# Mutational analysis of a minibinder against ribosomal protein uL23

The target was large ribosomal subunit protein uL23 from Polaromonas sp.

Target sequence: MSAVNSKTKFDEGRLMQVLVAPIVSEKATMIADKTNAVTFKVLQDATKFEIKAAVQLMFKVDVQSVAVLNIKGKTKRFGKSVGRRDNIRKAYVTLKPGQELNLGGESA

Starting minibinder sequence: DDAEERYRKFRRQARRWIRRLKRSPDPEARRLARELRRELRRLRRELGGSSEVLLIAEFEVKKLLVRAELLLERKRRNQ

Computed backbone of the complex, before any changes:
Amino acid sequence: MSAVNSKTKFDEGRLMQVLVAPIVSEKATMIADKTNAVTFKVLQDATKFEIKAAVQLMFKVDVQSVAVLNIKGKTKRFGKSVGRRDNIRKAYVTLKPGQELNLGGESA
Amino acid sequence: DDAEERYRKFRRQARRWIRRLKRSPDPEARRLARELRRELRRLRRELGGSSEVLLIAEFEVKKLLVRAELLLERKRRNQ
Repeated sequence: MSAVNSKTKFDEGRLMQVLVAPIVSEKATMIADKTNAVTFKVLQDATKFEIKAAVQLMFKVDVQSVAVLNIKGKTKRFGKSVGRRDNIRKAYVTLKPGQELNLGGESA
Repeated sequence: DDAEERYRKFRRQARRWIRRLKRSPDPEARRLARELRRELRRLRRELGGSSEVLLIAEFEVKKLLVRAELLLERKRRNQ
């Protein structure tokens, strides 16, 4: 990866890594109902543009906007391993009207 | 409710992609086939679980199906 061209092109391999997991919570459900937005945990260094591209690639939908939120992780003590804090980067991905994400995997 | 039906659809798609991946000479395709089989087994185990765990497992299978499509589409274009 010697070329630094992230602003001009998105590598498909990179985009497939950007979306870590869907976030399922009462708050995420309320947001989806109100704003047609789906919530994802994303990589810490993922940009709004990468997240938009990743969602469009994976689900073949049109994305209206992306908002990101960084949640500072709790200090953790793992047995022998010390101090690796798991920060969480959330993305709220708003779909264009009439678009829907099938996280339950209804694929044709 | 319809989790078993969704699983059967995922299983059908996954089996089709695994066969294609195993025919590829690309070592990444073989690794991806193993990952897809593993995640499909996990999804099957989670059918009776919470909807949160089930959706996460389905998402992991979906990611692998998309990766398989992208990998094999690149190869097909070079034929």

All structures and effects were computed by structure prediction, and none was measured in a laboratory.

## Round 1

The starting design, the first reference, received K9->Y and L55->F. K9, in helix 1, had formed a salt bridge with target E106; L55, in helix 3, had grazed target P22, V24, L103 and G104. The pair was predicted to diminish binding and was dropped. Y9 lay against target G104 and G105, and F55 against P22, V24 and L103, but this packing apparently brought no net benefit.

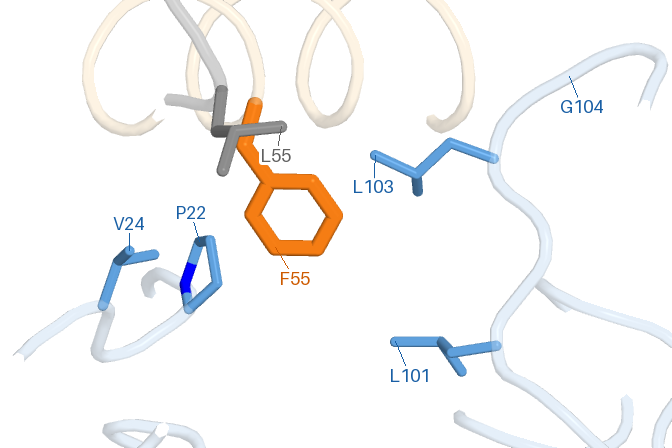
L55->F beside target P22, V24, L103 and G104, with the old side chain gray, the new one orange and target residues blue. In every panel, a dashed line is a polar contact in that particular model; the text counts only contacts that most of the models share.

## Round 2

F10->T, K63->H and L70->M altered residues that had rested on target G104 (F10), M58 (K63), and E12, M16 and L57 (L70). Together they were predicted to be severely damaging. The binder could not be placed reliably, leaving the cause unresolved.

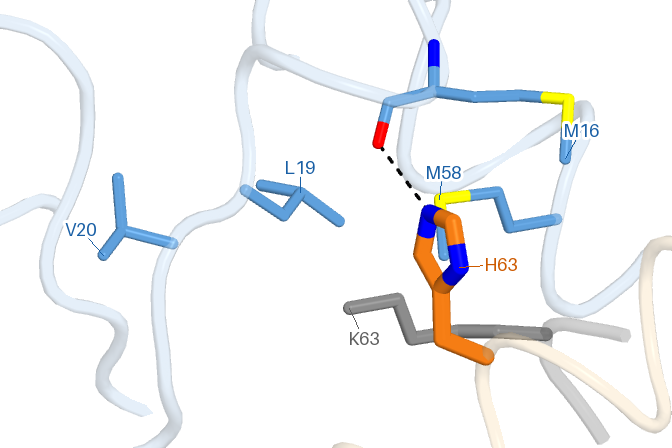
K63->H near target M16, L19, V20 and M58.

## Round 3

E58->A, E60->R and L70->S came next, all in helix 3. E58 had contacted target G104, E60 had brushed V20, and L70 had covered E12, M16 and L57. The set was predicted to be harmful. A58 grazed target L103, R60 had no stable partner, and S70 hydrogen-bonded to E12, probably a poor exchange for leucine's hydrophobic packing.

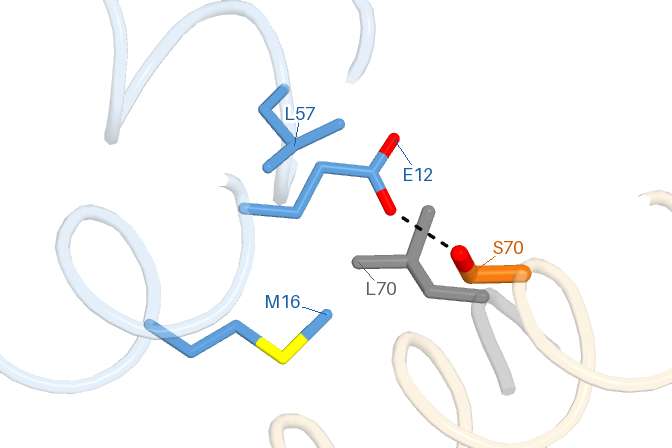
L70->S near target E12, M16 and L57.

## Round 4

This round combined F10->Y, F59->P and E69->D. F10 had touched target G104, and E69 had paired with target K60. Binder F59 had nestled among target L19, A21, P22, F40, M58 and F59. Binding was predicted to diminish sharply, and no dependable pose emerged. Proline removes the aromatic ring and disrupts helices, making it a plausible culprit.

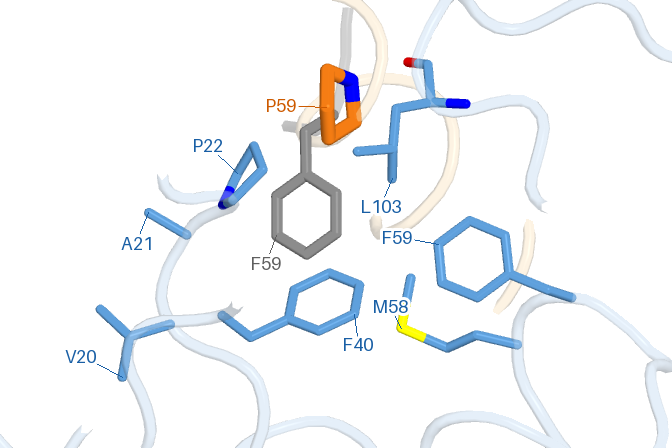
F59->P, overlaid on the reference pose, among target A21, P22, F40, M58 and F59.

## Round 5

E52->Q, E69->R and L70->F changed the binder's contacts with target V24, K60 and the E12/M16/L57 patch, respectively. The combination was predicted to be damaging. Q52 still touched target V24, but R69 lost the salt bridge, as expected of a positive charge facing lysine. F70 met target E12 and G13 instead of M16 and L57, and binder E73 lay near the like-charged target E12.

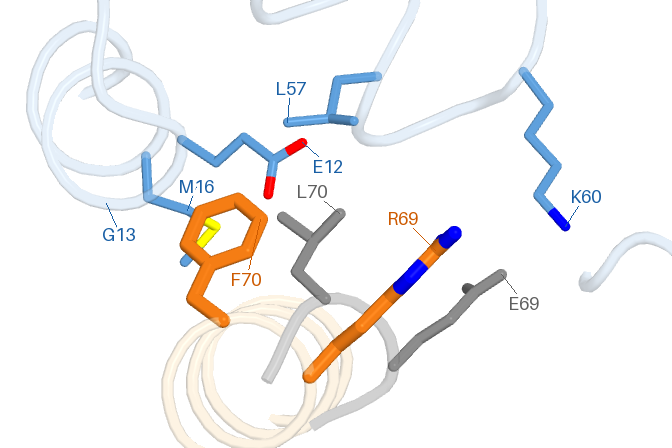
L70->F and E69->R near target E12, G13, M16, L57 and K60.

## Round 6

K62->H and R67->Q were made in helix 3, where K62 had leaned on target M58 and F59, and R67 on M16. The pair was predicted to boost binding and became the reference. H62 hydrogen-bonded to the backbone of target M58, G104 and G105 and packed against F59 and L103, while Q67 retained M16. Histidine's compact, polar ring may have linked the hydrophobic patch to the neighboring loop, although neither mutation was tested alone.

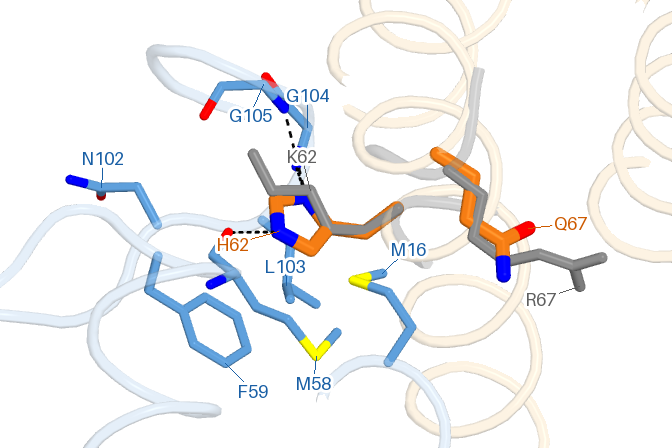
K62->H and R67->Q near target M16, M58, F59, L103, G104 and G105.

## Round 7

The new reference received Q13->H, E69->S and L70->M. Q13, in helix 1, had hydrogen-bonded to the target G104 backbone, E69 had paired with K60, and L70 had covered E12, M16 and L57. These mutations were predicted to be harmful. H13 kept the hydrogen bond and reached target E106, and M70 kept leucine's partners, so the salt bridge lost by S69 was the most visible explanation.

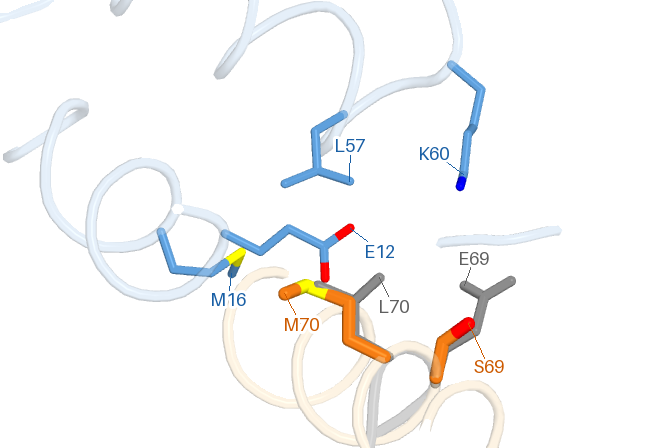
L70->M and E69->S near target E12, M16, L57 and K60.

## Round 8

Q13->M, K63->A and L70->Y replaced residues that had engaged the target G104 backbone (Q13), M16 and M58 (K63), and E12, M16 and L57 (L70). A large drop in binding was predicted. M13 touched target G104 and E106 without hydrogen bonding, A63 scarcely reached M58, and Y70 lost L57. Losses at several sites probably added up.

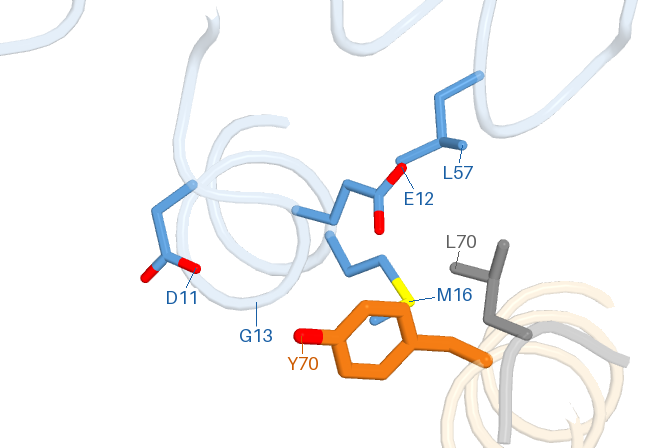
L70->Y near target E12, G13, M16 and L57.

## Round 9

L55->N, E69->D and R77->Y were combined. L55 had rested on target P22 and V24, E69 had paired with K60, and R77 had no stable partner. The set was predicted to be highly damaging. N55 kept only target V24, and binder H62 lost target L103, while D69 preserved the salt bridge and Y77 remained free. A polar amide may have suited the nonpolar surface poorly, but the contacts did not fully explain so large an effect.

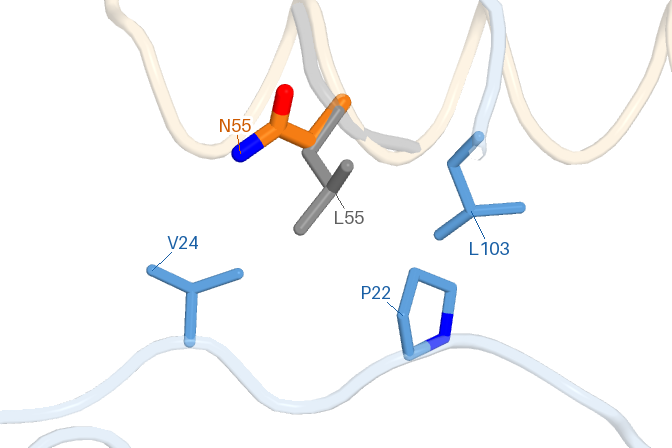
L55->N near target P22, V24 and L103.

## Round 10

V66->A and L70->I altered neighbors on one face of helix 3: V66 had covered target M16 and M58, and L70 had covered E12, M16 and L57. Though chemically modest, the pair was predicted to diminish binding greatly, with no reliable placement of the binder. Shrinking one side chain and moving the other's branch point may have spoiled their shared fit around target M16.

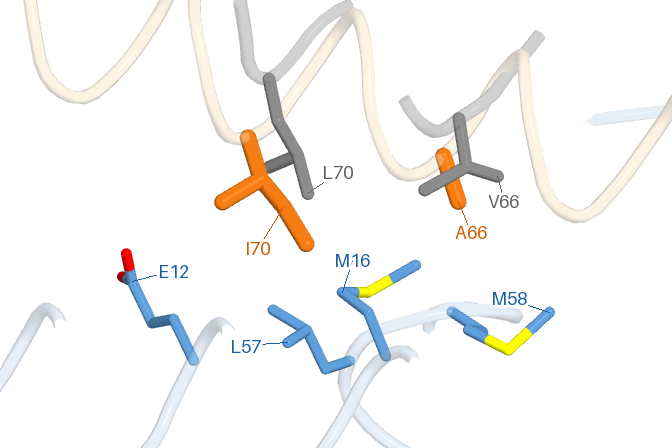
L70->I and V66->A near target E12, M16, L57 and M58.

## Round 11

E5->R and K9->N in helix 1 accompanied P25->H in a loop. None of the old residues had a stable target contact in the reference. The trio was predicted to be advantageous and was carried forward as the reference. R5 formed a salt bridge with target E106, N9 hydrogen-bonded to the G105 backbone, and binder R6 and F10 also gained contact with G105; H25 remained free. Helix 1 thus appeared to hold the target's acidic C-terminal loop more closely.

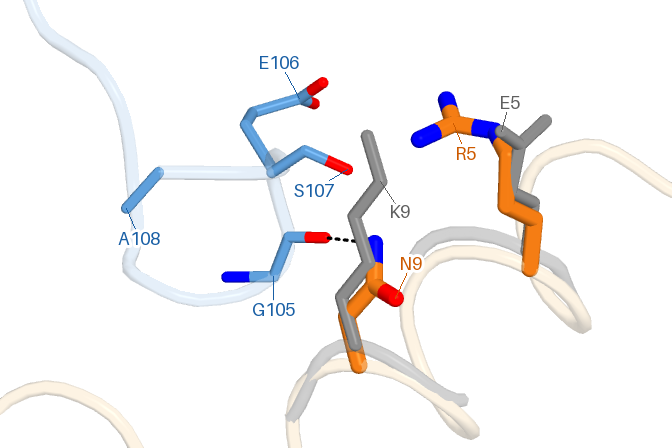
K9->N and E5->R near target G105, E106 and S107.

## Round 12

E58->S and E60->D changed residues that had only brushed target L103 and V20, respectively. They were predicted to diminish binding. S58 packed against target L103 and D60 had no stable partner. Binder F59 gained target V20 and K63 bonded to the M16 backbone, but R6 and N9 lost G105. Serine and aspartate favor helices less than glutamate does, so the effect may have been indirect.

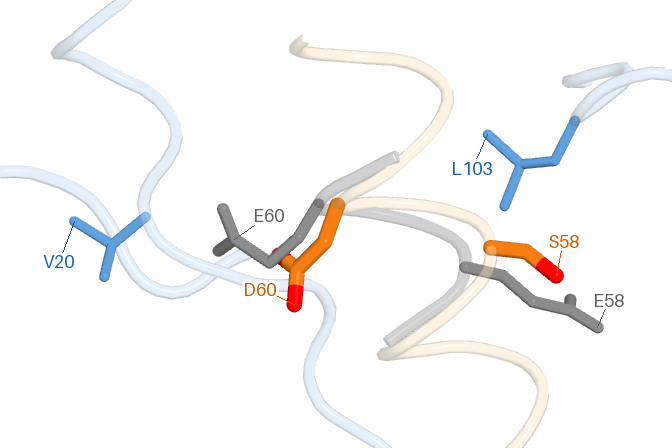
E58->S and E60->D near target V20 and L103.

## Round 13

R6->E, F59->R and V66->K were introduced together. R6 had lain against target G105 and E106, binder F59 in the hydrophobic pocket around target P22 and F40, and V66 on M16 and M58. The result was predicted to be very harmful, and no credible pose was found. Burying charges on nonpolar surfaces and placing glutamate beside target E106 could each have contributed.

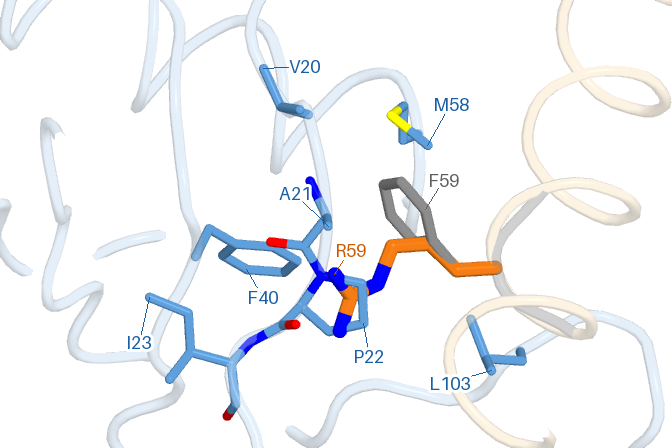
F59->R, overlaid on the reference pose, among target A21, P22, F40 and M58.

## Round 14

Q67->L and L70->Y altered residues that had shared target M16, with L70 also touching E12 and L57. Binding was predicted to fall steeply. L67 kept target M16, whereas Y70 retained only E12. As in rounds 5 and 8, an aromatic ring here failed to reach target L57, suggesting a shape mismatch.

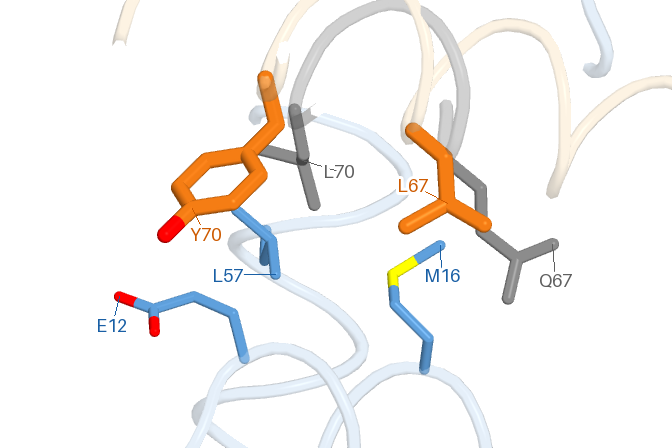
L70->Y and Q67->L near target E12, M16 and L57.

## Round 15

E52->I and E60->F replaced glutamates that had grazed target V24 and V20, respectively. The pair was predicted to be severely damaging, and the binder's position became uncertain. Such marginal original contacts did not explain the loss.

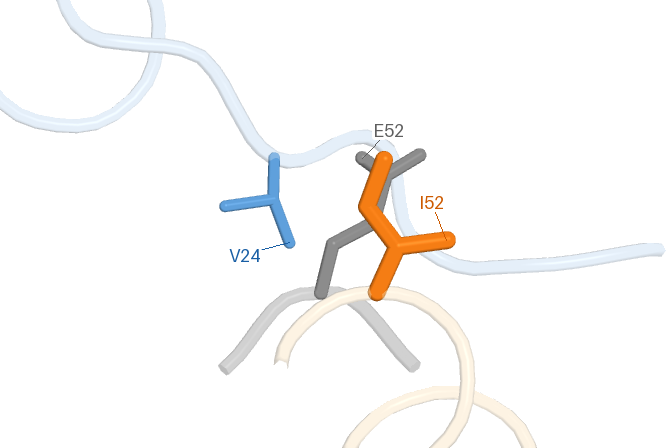
E52->I, overlaid on the reference pose, beside target V24.

## Round 16

N9->R was paired with L55->A. N9 had hydrogen-bonded to the target G105 backbone, and L55 had rested on P22 and V24. The mutations were predicted to be tolerated, with little change, and the reference was retained. R9 had no stable partner, and A55 only skimmed target P22 and V24. Binder R6 and F10 lost target G105, while K63 moved its backbone hydrogen bond from target L19 to M16. Neither N9's bond nor a large side chain at binder position 55 therefore seemed essential.

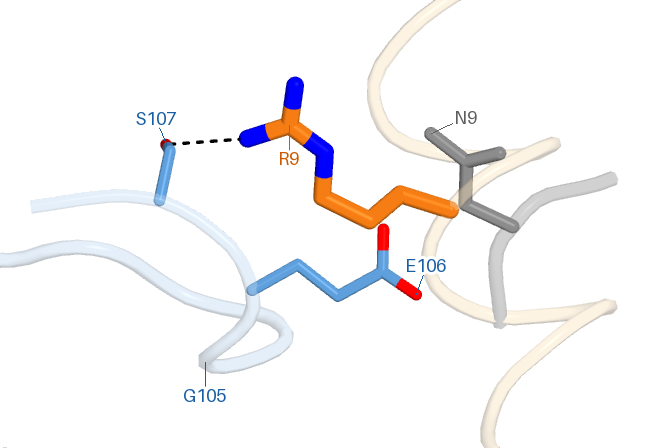
N9->R near target G105, E106 and S107.

## Round 17

Q67->H and L70->S revisited the residues on target M16, of which L70 had also covered E12 and L57. They were predicted to be strongly harmful. H67 kept target M16, and S70 again offered only a hydrogen bond to E12. Binder H62 gained packing on target M58, but R6 and N9 lost G105. Removal of leucine's hydrophobic cover was again a likely contributor.

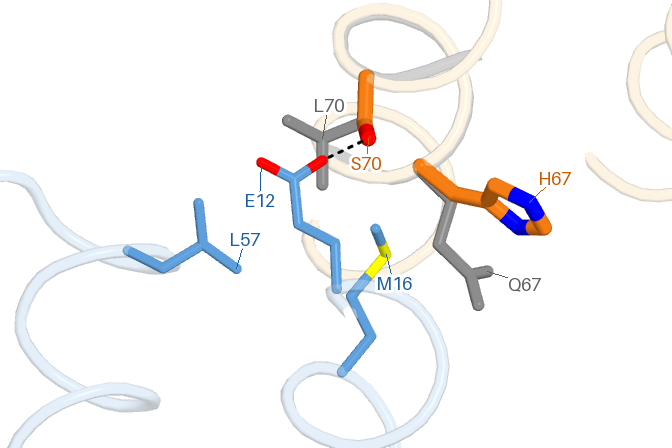
L70->S and Q67->H near target E12, M16 and L57.

## Round 18

R6->H and F59->W changed residues that had occupied the target G105/E106 loop and the hydrophobic pocket, respectively. The pair was predicted to diminish binding markedly. H6 barely reached target G105. W59 stayed in the pocket, trading target A21 for L103 and hydrogen-bonding to the V20 backbone, but binder N9 and K63 lost their bonds to target G105 and L19. The larger ring may have displaced its neighbors, though H6 could also have loosened the loop.

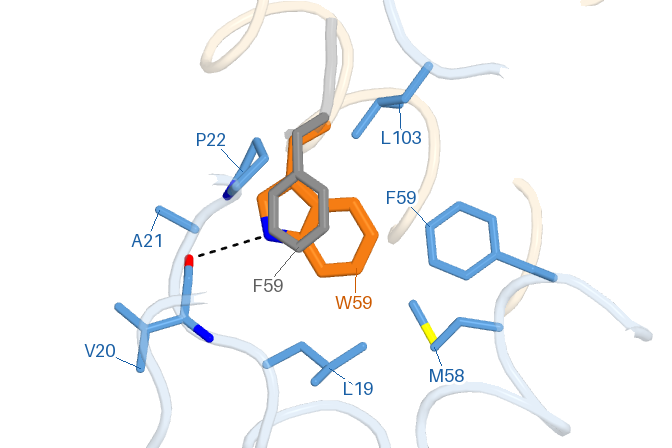
F59->W among target L19, V20, A21, P22, M58, F59 and L103.

## Round 19

R6->E and F59->Q replaced the arginine beside target G105 and E106 and the phenylalanine in the pocket. They were predicted to be highly damaging and gave no trustworthy pose. Charge repulsion from target E106 and a polar amide in a nonpolar site were both plausible causes.

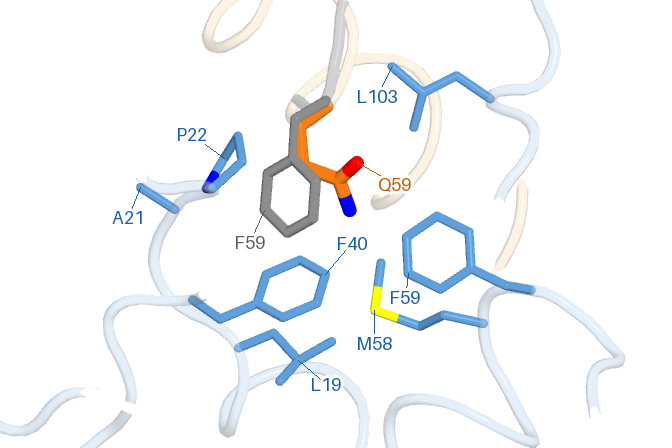
F59->Q, overlaid on the reference pose, among target L19, A21, P22, F40, M58 and F59.

## The final design and what the target favors

The best design was the round 11 reference, carrying E5->R, K9->N, P25->H, K62->H and R67->Q. It had a confidently modelled interface and was predicted to bind far better than the starting design.

Final sequence: DDAERRYRNFRRQARRWIRRLKRSHDPEARRLARELRRELRRLRRELGGSSEVLLIAEFEVHKLLVQAELLLERKRRNQ

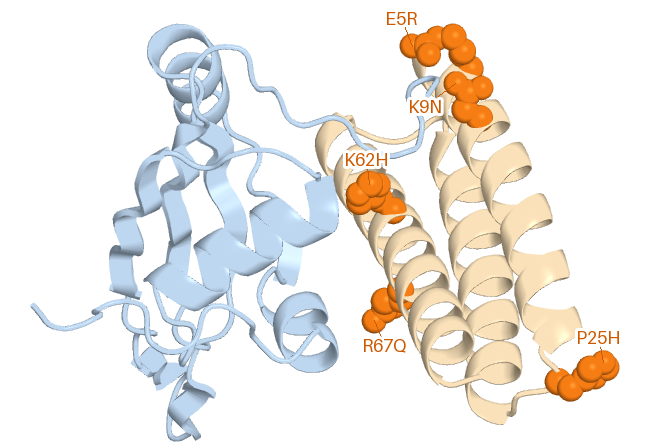
The final complex, with the target pale blue, the binder pale orange and side chains differing from the start as orange spheres.

The predictions favored a closely fitted hydrophobic face on binder helix 3: phenylalanine at 59 in the pocket formed by target L19, A21, P22, F40, M58 and F59, valine at 66 over M16 and M58, and leucine at 70 against E12, M16 and L57. Every variant that changed one of these fared worse, although always with other mutations present.

Around this core, the predictions favored binder H62 bonding to the target backbone, K63 and Q67 lying on target M58 and M16, and E69 opposite target K60. On helix 1, they favored arginines at 5 and 6 near target E106, with F10 and Q13 against G104. Binder position 9 accepted arginine and position 55 alanine when changed together.

The predictions argued against proline, polar residues or tryptophan at binder position 59, a small or charged residue at 66, and serine or aromatic rings at 70. They also disfavored like charges facing target K60 or E106, and variants replacing binder E60, despite its slight contact.